An aspartate lies on a helix of the target, a bacterial PIN domain-containing protein, amid a patch of leucine, tyrosine and isoleucine side chains flanked by basic residues. The starting binder, a 65-residue minibinder, lays two helices across this site.

Target sequence: MMNNIAAIDSFQPQEKDKFFFDTNIWMYLYCPMGGHNRSIIKKYDAFLKKVIQARSSIYISSLVLSEFFNAYTRLEFNILKGKEPTKYHDFKKDFRGTSDYKKLVLDIKTTVESYILKLAKRLDDNFSSIDLDDLFEDIEKSDFNDNYCLILVAGENIKVVTNDYDFVSTKKIKVPILTANDKLLKGT

Starting binder: MSVSEKLWLLLQMYIIRLSKIINRLSEDIESGNITIDELIEYILMIEDTIEEIIEVIEDLKEAEQ

The two are predicted to dock like this:
């Protein structure tokens, strides 16, 4: 059995294909101010367009939405902190109560309701039936949310789209992975 | 949703992305919190976003013929 990791550039989506976009993909698509490598953003932009044209399905979980909200608000706070470190020191004290935070969370709400959830289908989970040994596999070296996502998509004929090398650190659950991350591709 | 409707949605996403980049650039210039290297990066992001807009419009033309 060869690796389950392929370059996003060389993959041609088909109508039968099912994709699960990791949180970092939604961040590339909808949070432009993250200082991300522009060539990487272009690759995921191009892939989304191919998926739309092929009429493929995209899935998203509640955990990804939760991570998206938290990552977006923290990224915007970190930008403000980098520019004005004496004014923006603590997320809860200095940012969460401000009109800027209110505008941001309403923008995230619009992004989720009007765009992300029109492109992606919500994926239900079976938390009560999840094998806890799988969930906590190598937990000292792995990410809990990544393990959870792998369990959710396992056996469902869903390909994971991610740029995070750590998403594939577990060896127990094998899921097809598409990525533009050169580090992940070289380890294949 | 049809392919055309999803492409219109994608176009809206890129227009919003462009608006966010321009607004942030304007704020950074007004506050003086910007270097020349950062200014160049903002302009390159705008260029990339406009390129994506053009490509989506071209795809919309094909989808609607």

Every structure and outcome here is computed, and none is measured. Substitutions are always in the binder, and each candidate is compared with the baseline, the best design so far.

## Candidate 1

L7W+L44E replaces leucines resting on target Ile52 and Arg38, respectively. Predicted affinity decreases. Glu44 forms a salt bridge with Arg38, while Trp7 spreads over target Lys49, Ile52 and Gln53. Binder Leu10 and Asp59 both lose Lys49, so the bulky indole may be crowding out useful contacts.

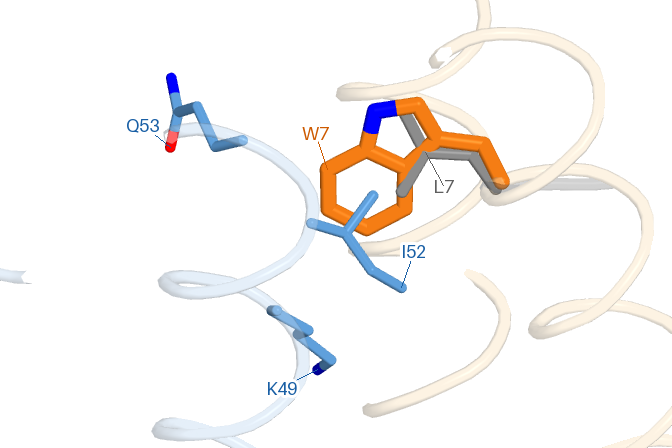
L7W near target Lys49, Ile52 and Gln53, with the old side chain gray, the new one orange and target residues blue. Here and below, any dashes link polar atoms that lie close in one sampled model; some don't hold up in repeat predictions, and the text doesn't count them.

## Candidate 2

S26A+D59A changes a serine with no lasting target contact and an aspartate bonded to target Lys49 and Gln53. The pair is predicted to be tolerated, and the baseline stays. Ala59 only grazes Gln53, suggesting that these polar bonds near the helix end are dispensable.

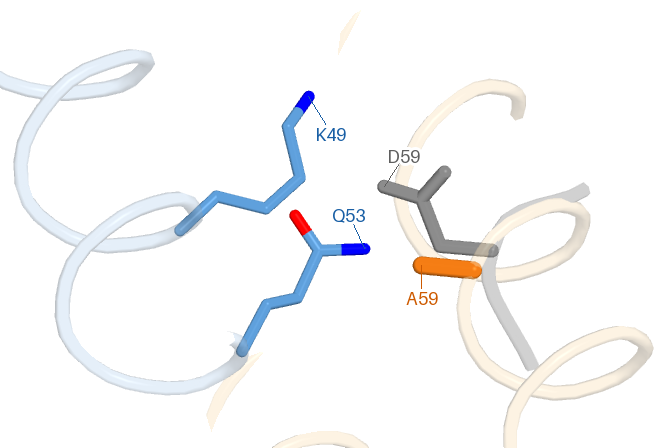
D59A with target Lys49 and Gln53.

## Candidate 3

E41R+M45F alters a glutamate paired with target Arg38 and a methionine touching target Met33 and Arg38. The predicted effect is neutral, so neither is kept. Arg41 finds no stable partner, and Phe45 lies against target Arg38 and Ile41. The ring may offset the lost salt bridge, or neither may matter much.

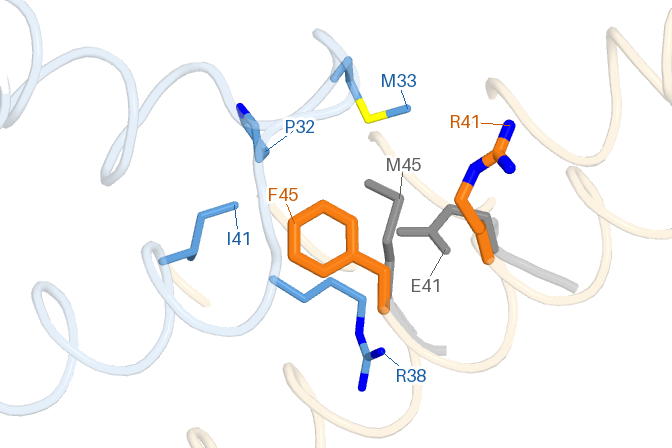
M45F and E41R with target Pro32, Met33, Arg38 and Ile41.

## Candidate 4

Q12E+M13K acts on the first helix, where Gln12 leans on target Tyr115 and Met13 on target Leu29 and Tyr30. This is predicted to be advantageous, and both substitutions enter the baseline. Glu12 adds a hydrogen bond to Tyr115. Lys13 keeps Tyr30 and forms a salt bridge with target Asp45. Lysine plausibly suits this spot because its hydrocarbon stem covers nonpolar surface while its tip meets the acid, though the credit cannot be divided between the two changes.

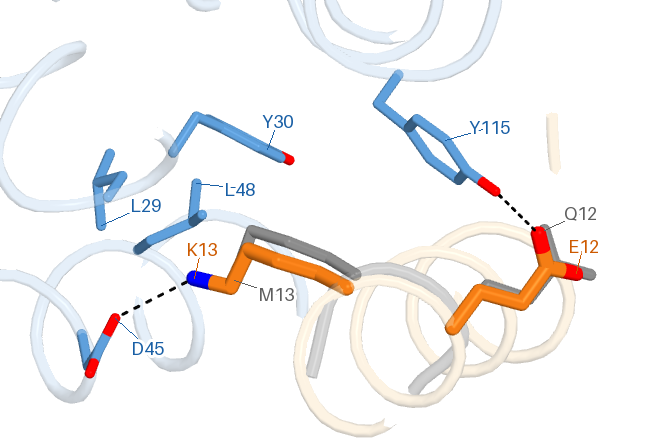
M13K and Q12E with target Leu29, Tyr30, Asp45, Leu48 and Tyr115.

## Candidate 5

L44M+E51Y swaps a leucine against target Arg38 and a glutamate that brushes target Lys42. Predicted affinity holds level, and the baseline stands. Met44 takes over the leucine's contact and Tyr51 finds no regular partner, so the interface changes little.

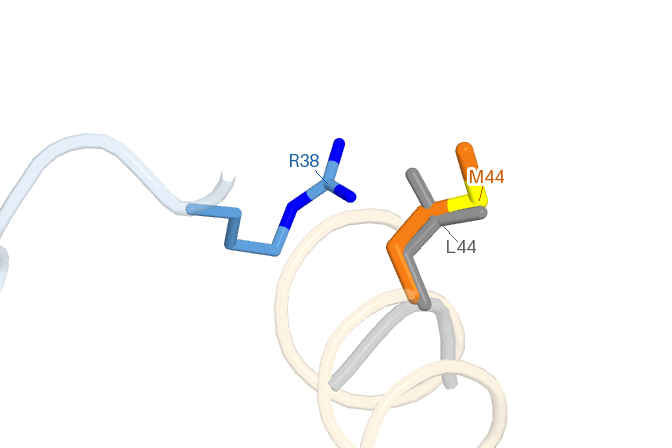
L44M with target Arg38.

## Candidate 6

K6A+Y14F+M45R touches both helices. Lys6 contacts target Ile52 and Leu119, Tyr14 hydrogen-bonds to target Asp45, and Met45 meets target Met33 and Arg38. Predicted affinity increases, and all three are carried forward.

Ala6 retains Ile52, and Phe14 stays against Asp45 without the hydrogen bond. Arg45 lies along Arg38 and hydrogen-bonds to the backbone of target His36, while binder Glu41 loses its bridge to Arg38. Loops often expose carbonyl oxygens that arginine can reach, making the new bond a plausible contributor, but it is not isolated here.

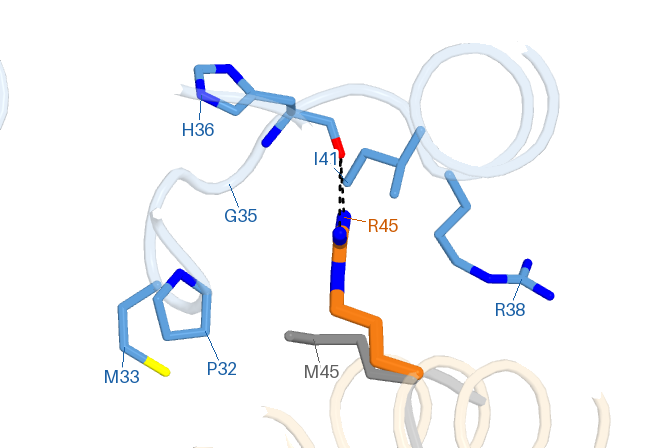
M45R with target Pro32, Met33, Gly35, His36, Arg38 and Ile41.

## Candidate 7

K13M+R45S replaces the lysine bridging to target Asp45 and the arginine bonded to the target His36 backbone. The combination is predicted to be damaging and is dropped. Met13 keeps target Leu29 and Tyr30 but has no charge, and Ser45 scarcely reaches target Arg38. Either lost polar link could be responsible, and the return of binder Glu41's salt bridge does not compensate.

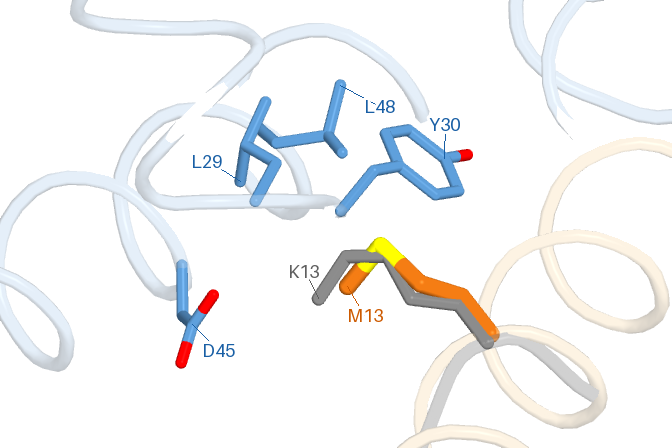
K13M with target Leu29, Tyr30, Asp45 and Leu48.

## Candidate 8

E41W+E55Y puts aromatics in place of glutamates, one skimming target Arg38 and the other paired with target Lys49. They are predicted to be harmless, without displacing the baseline. Trp41 covers target Met33 and His36 and takes the His36 backbone bond, while binder Arg45 shifts to the backbone of target Pro32. Tyr55 hardly meets Lys49. Gains and losses may cancel.

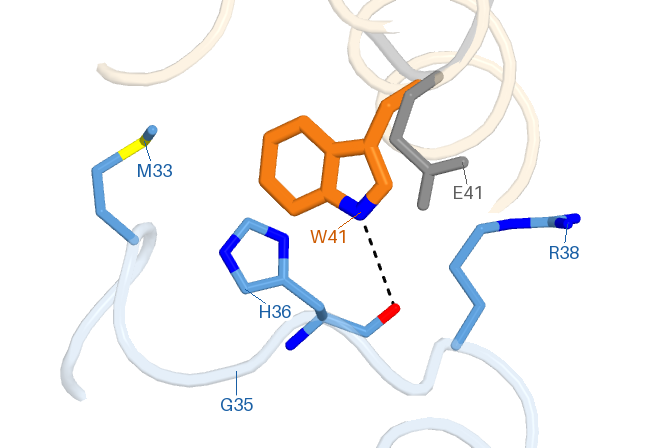
E41W with target Met33, Gly35, His36 and Arg38.

## Candidate 9

I21Y+E52D+E55D enlarges an isoleucine that grazes target Met33 and shortens two glutamates, one near target Asp45 and one bridging to target Lys49. No change in affinity is predicted, and none is kept. Tyr21 contacts target Pro32 and Met33 and bonds to the Pro32 backbone. Asp52 still faces a like charge and Asp55 loses the bridge, perhaps offsetting the added loop contact.

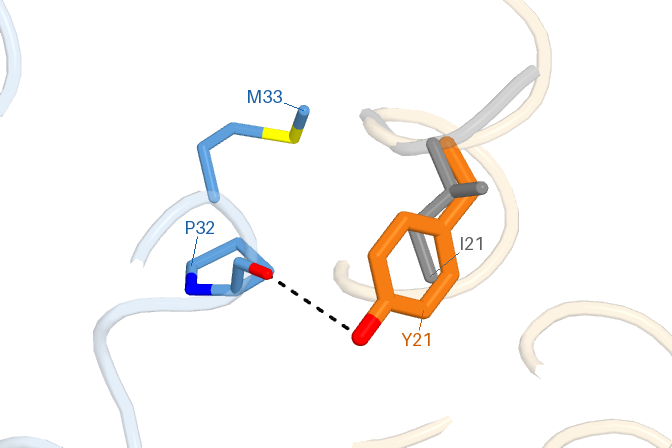
I21Y with target Pro32 and Met33.

## Candidate 10

K13A+I21M changes the lysine spanning target Leu29, Tyr30 and Asp45, along with the isoleucine at the edge of target Met33. The predicted effect is strongly negative. Ala13 reaches only Tyr30, and Met21 just brushes target Pro32. Since position 21 had little contact to lose, the likelier cause is losing both length and charge at position 13.

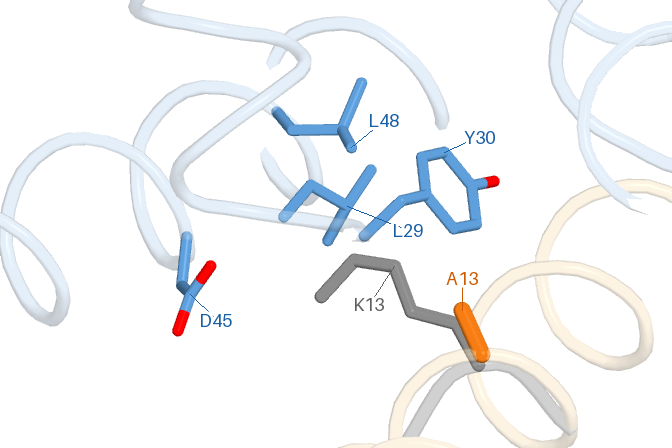
K13A with target Leu29, Tyr30, Asp45 and Leu48.

## Candidate 11

D28E+D48H alters two aspartates: Asp28 pairs with target Lys83, and Asp48 with target Arg38 and Lys42. This is predicted to be harmful. Glu28 preserves its bridge, whereas His48 touches Lys42 and hydrogen-bonds to target Asp45 but forms no salt bridge. Although binder Glu41 picks up Arg38, this basic patch seems to prefer an acid at position 48.

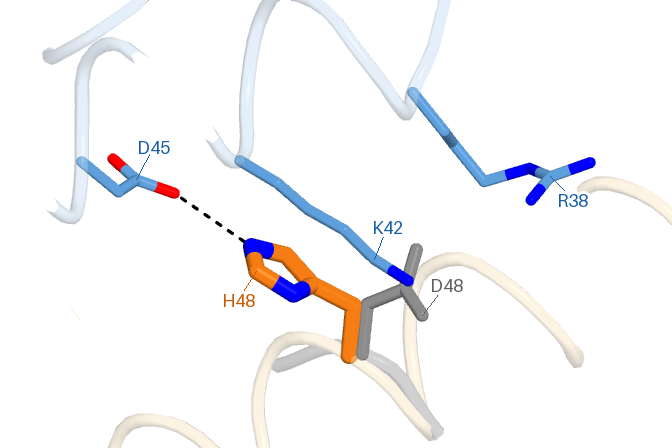
D48H with target Arg38, Lys42 and Asp45.

## Candidate 12

E12I+R24H+D48Y replaces Glu12, bonded to target Tyr115; Arg24, on target Met33 and paired with target Glu76; and Asp48, paired with target Arg38 and Lys42. Predicted affinity falls. Ile12 and His24 keep their packing but lose their polar bonds, and Tyr48 behaves like the earlier histidine. Shape alone apparently does not replace these bonds, though their separate weights are unknown.

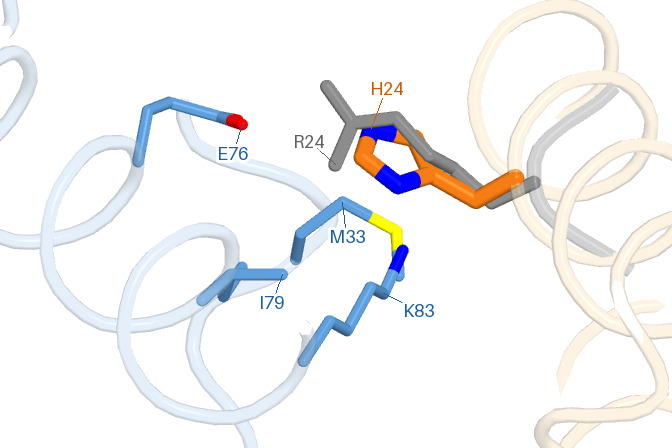
R24H with target Met33, Glu76, Ile79 and Lys83.

## Candidate 13

A6G+K13M+T49A changes the alanine on target Ile52, the lysine bridging to target Asp45, and a threonine without regular target contact. The set is predicted to be tolerated, and the baseline remains. Gly6 nearly loses Ile52, Ala49 stays uninvolved, and Met13 contacts target Leu29, Tyr30 and Leu48. A long nonpolar side chain can apparently stand in for lysine, which points toward R45S as the liability in candidate 7.

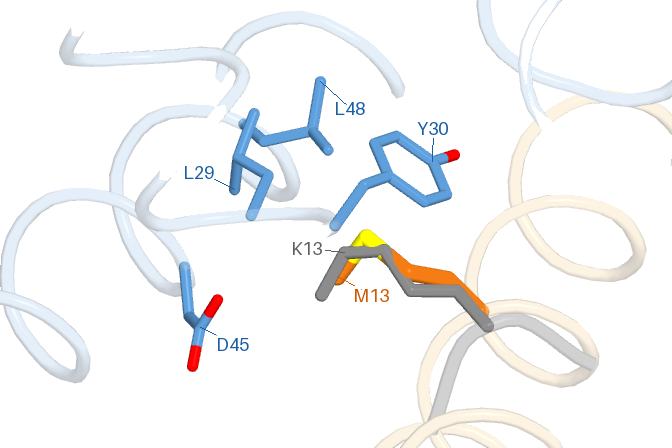
K13M beside target Leu29, Tyr30, Asp45 and Leu48.

## Candidate 14

A6K+E47K restores lysine where alanine touches target Ile52 and reverses a charge away from the interface. The predicted effect is negligible, so neither is adopted. Lys6 regains target Leu119, and Lys47 engages nothing on the target. This suggests that K6A contributed little to candidate 6.

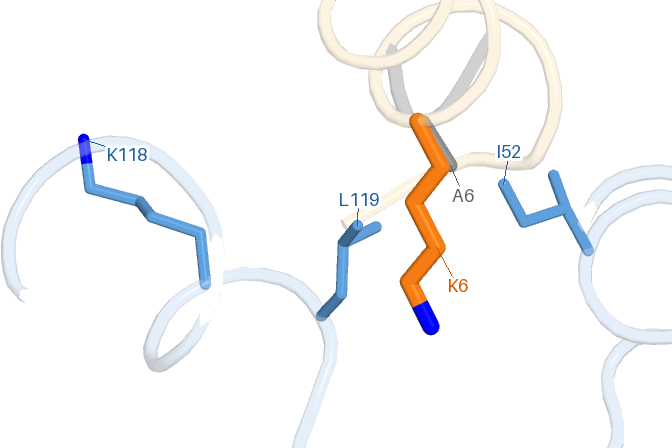
A6K with target Ile52, Lys118 and Leu119.

## Candidate 15

V3F+K13Q+Y42R replaces a valine on target Arg55, the lysine paired with target Asp45, and a tyrosine on target Met33. Together they are predicted to be damaging. Phe3 extends to target Ile52 and Gln53. Gln13 hydrogen-bonds to target Tyr30 and the Leu29 backbone, while Arg42 largely loses Met33. Glutamine offers neither lysine's charge nor methionine's nonpolar surface, but either other change could also be responsible.

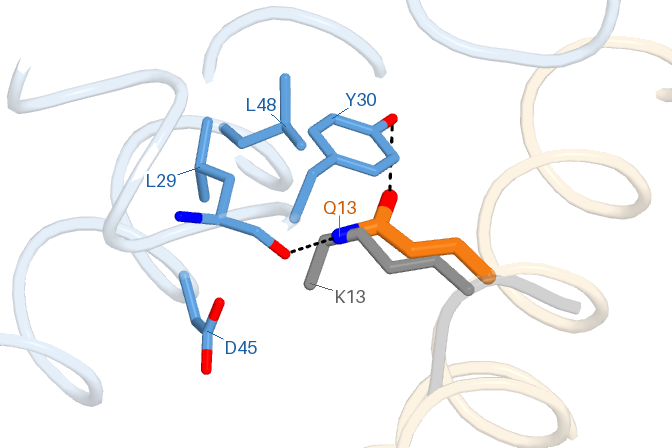
K13Q with target Leu29, Tyr30, Asp45 and Leu48.

## Candidate 16

A6E+R17I+Y42F changes the residues on target Ile52 and Met33, plus Arg17, which bonds to target Asp45 and the Leu29 backbone. Predicted affinity decreases. Glu6 and Phe42 preserve their packing, but Ile17 only rests on target Pro32, and binder Lys20 loses its bridge to target Asp107. Losing arginine's polar anchoring is the most likely cause.

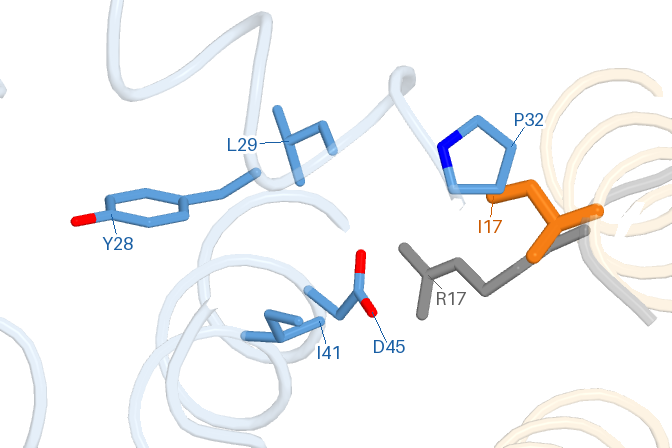
R17I with target Tyr28, Leu29, Pro32, Ile41 and Asp45.

## Candidate 17

L9P+R17K+K20F replaces Leu9, nestled against target Tyr115, Lys118 and Leu119; Arg17, anchored to target Asp45 and Leu29; and Lys20, on target Pro32 and paired with target Asp107. The predicted effect is negative. Pro9 has little contact left and may distort the helix. Lys17 keeps the charge but not arginine's bonds, and Phe20 covers target Pro32 and Met33 without a salt bridge. Any of these could explain the decline.

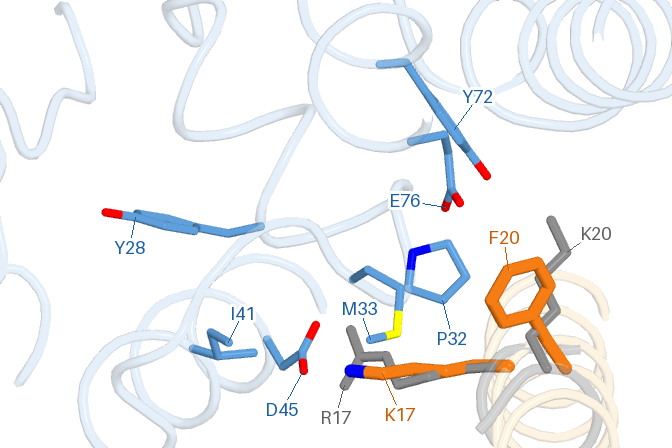
K20F and R17K with target Tyr28, Pro32, Met33, Asp45, Tyr72 and Glu76.

## Candidate 18

I43V+I54K changes two second-helix isoleucines that make no sustained target contact. The pair is predicted to be harmless, and the baseline stays. Neither replacement engages the target, which probably explains the indifference.

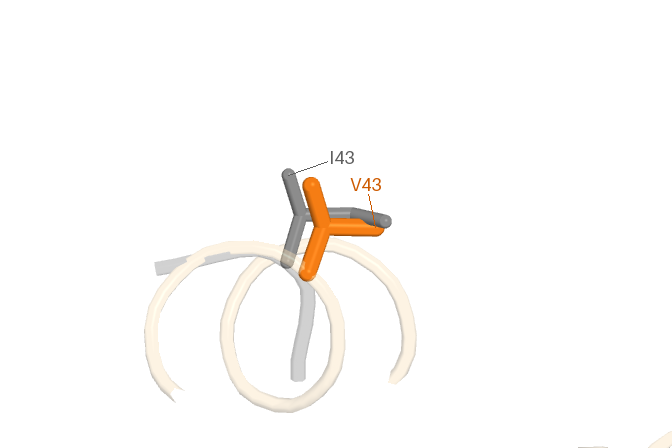
I43V, with no target residue close enough to draw.

## What the predictions favor

The best design overall is candidate 6, carrying K6A+Q12E+M13K+Y14F+M45R. It has a confidently modelled interface and higher predicted affinity than the start.

Final binder: MSVSEALWLLLEKFIIRLSKIINRLSEDIESGNITIDELIEYILRIEDTIEEIIEVIEDLKEAEQ

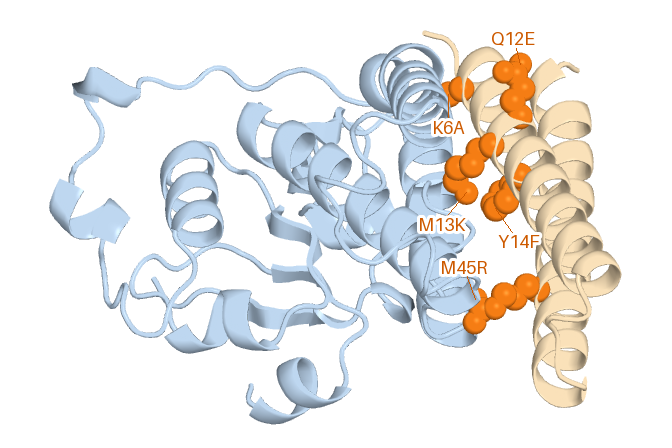
The final complex, with the target pale blue, the binder pale orange and side chains that differ from the start as orange spheres.

Around target Asp45, the predictions favor arginine at binder position 17 and a long side chain at 13, lysine or methionine, that also covers target Leu29 and Tyr30. On the second helix, they favor an acid at 48 facing target Arg38 and Lys42, and arginine at 45 reaching the target's loop backbone.

Along the first helix, the best design keeps leucines at 7, 9 and 10 on the surface around target Ile52 and Leu119, and Glu12 and Ile16 on target Tyr115. Its Lys20, Arg24 and Asp28 meet opposite charges at target Asp107, Glu76 and Lys83. Binder positions 6, 41, 55 and 59 appear permissive, and extra aromatic contact with the target's loop brings no predicted gain.

Because substitutions always come in groups, the cautions are inferences. The predictions argue most strongly against truncating position 13. They also disfavor replacing Arg17 or Asp48, shortening Arg45, and placing tryptophan at 7 or proline at 9.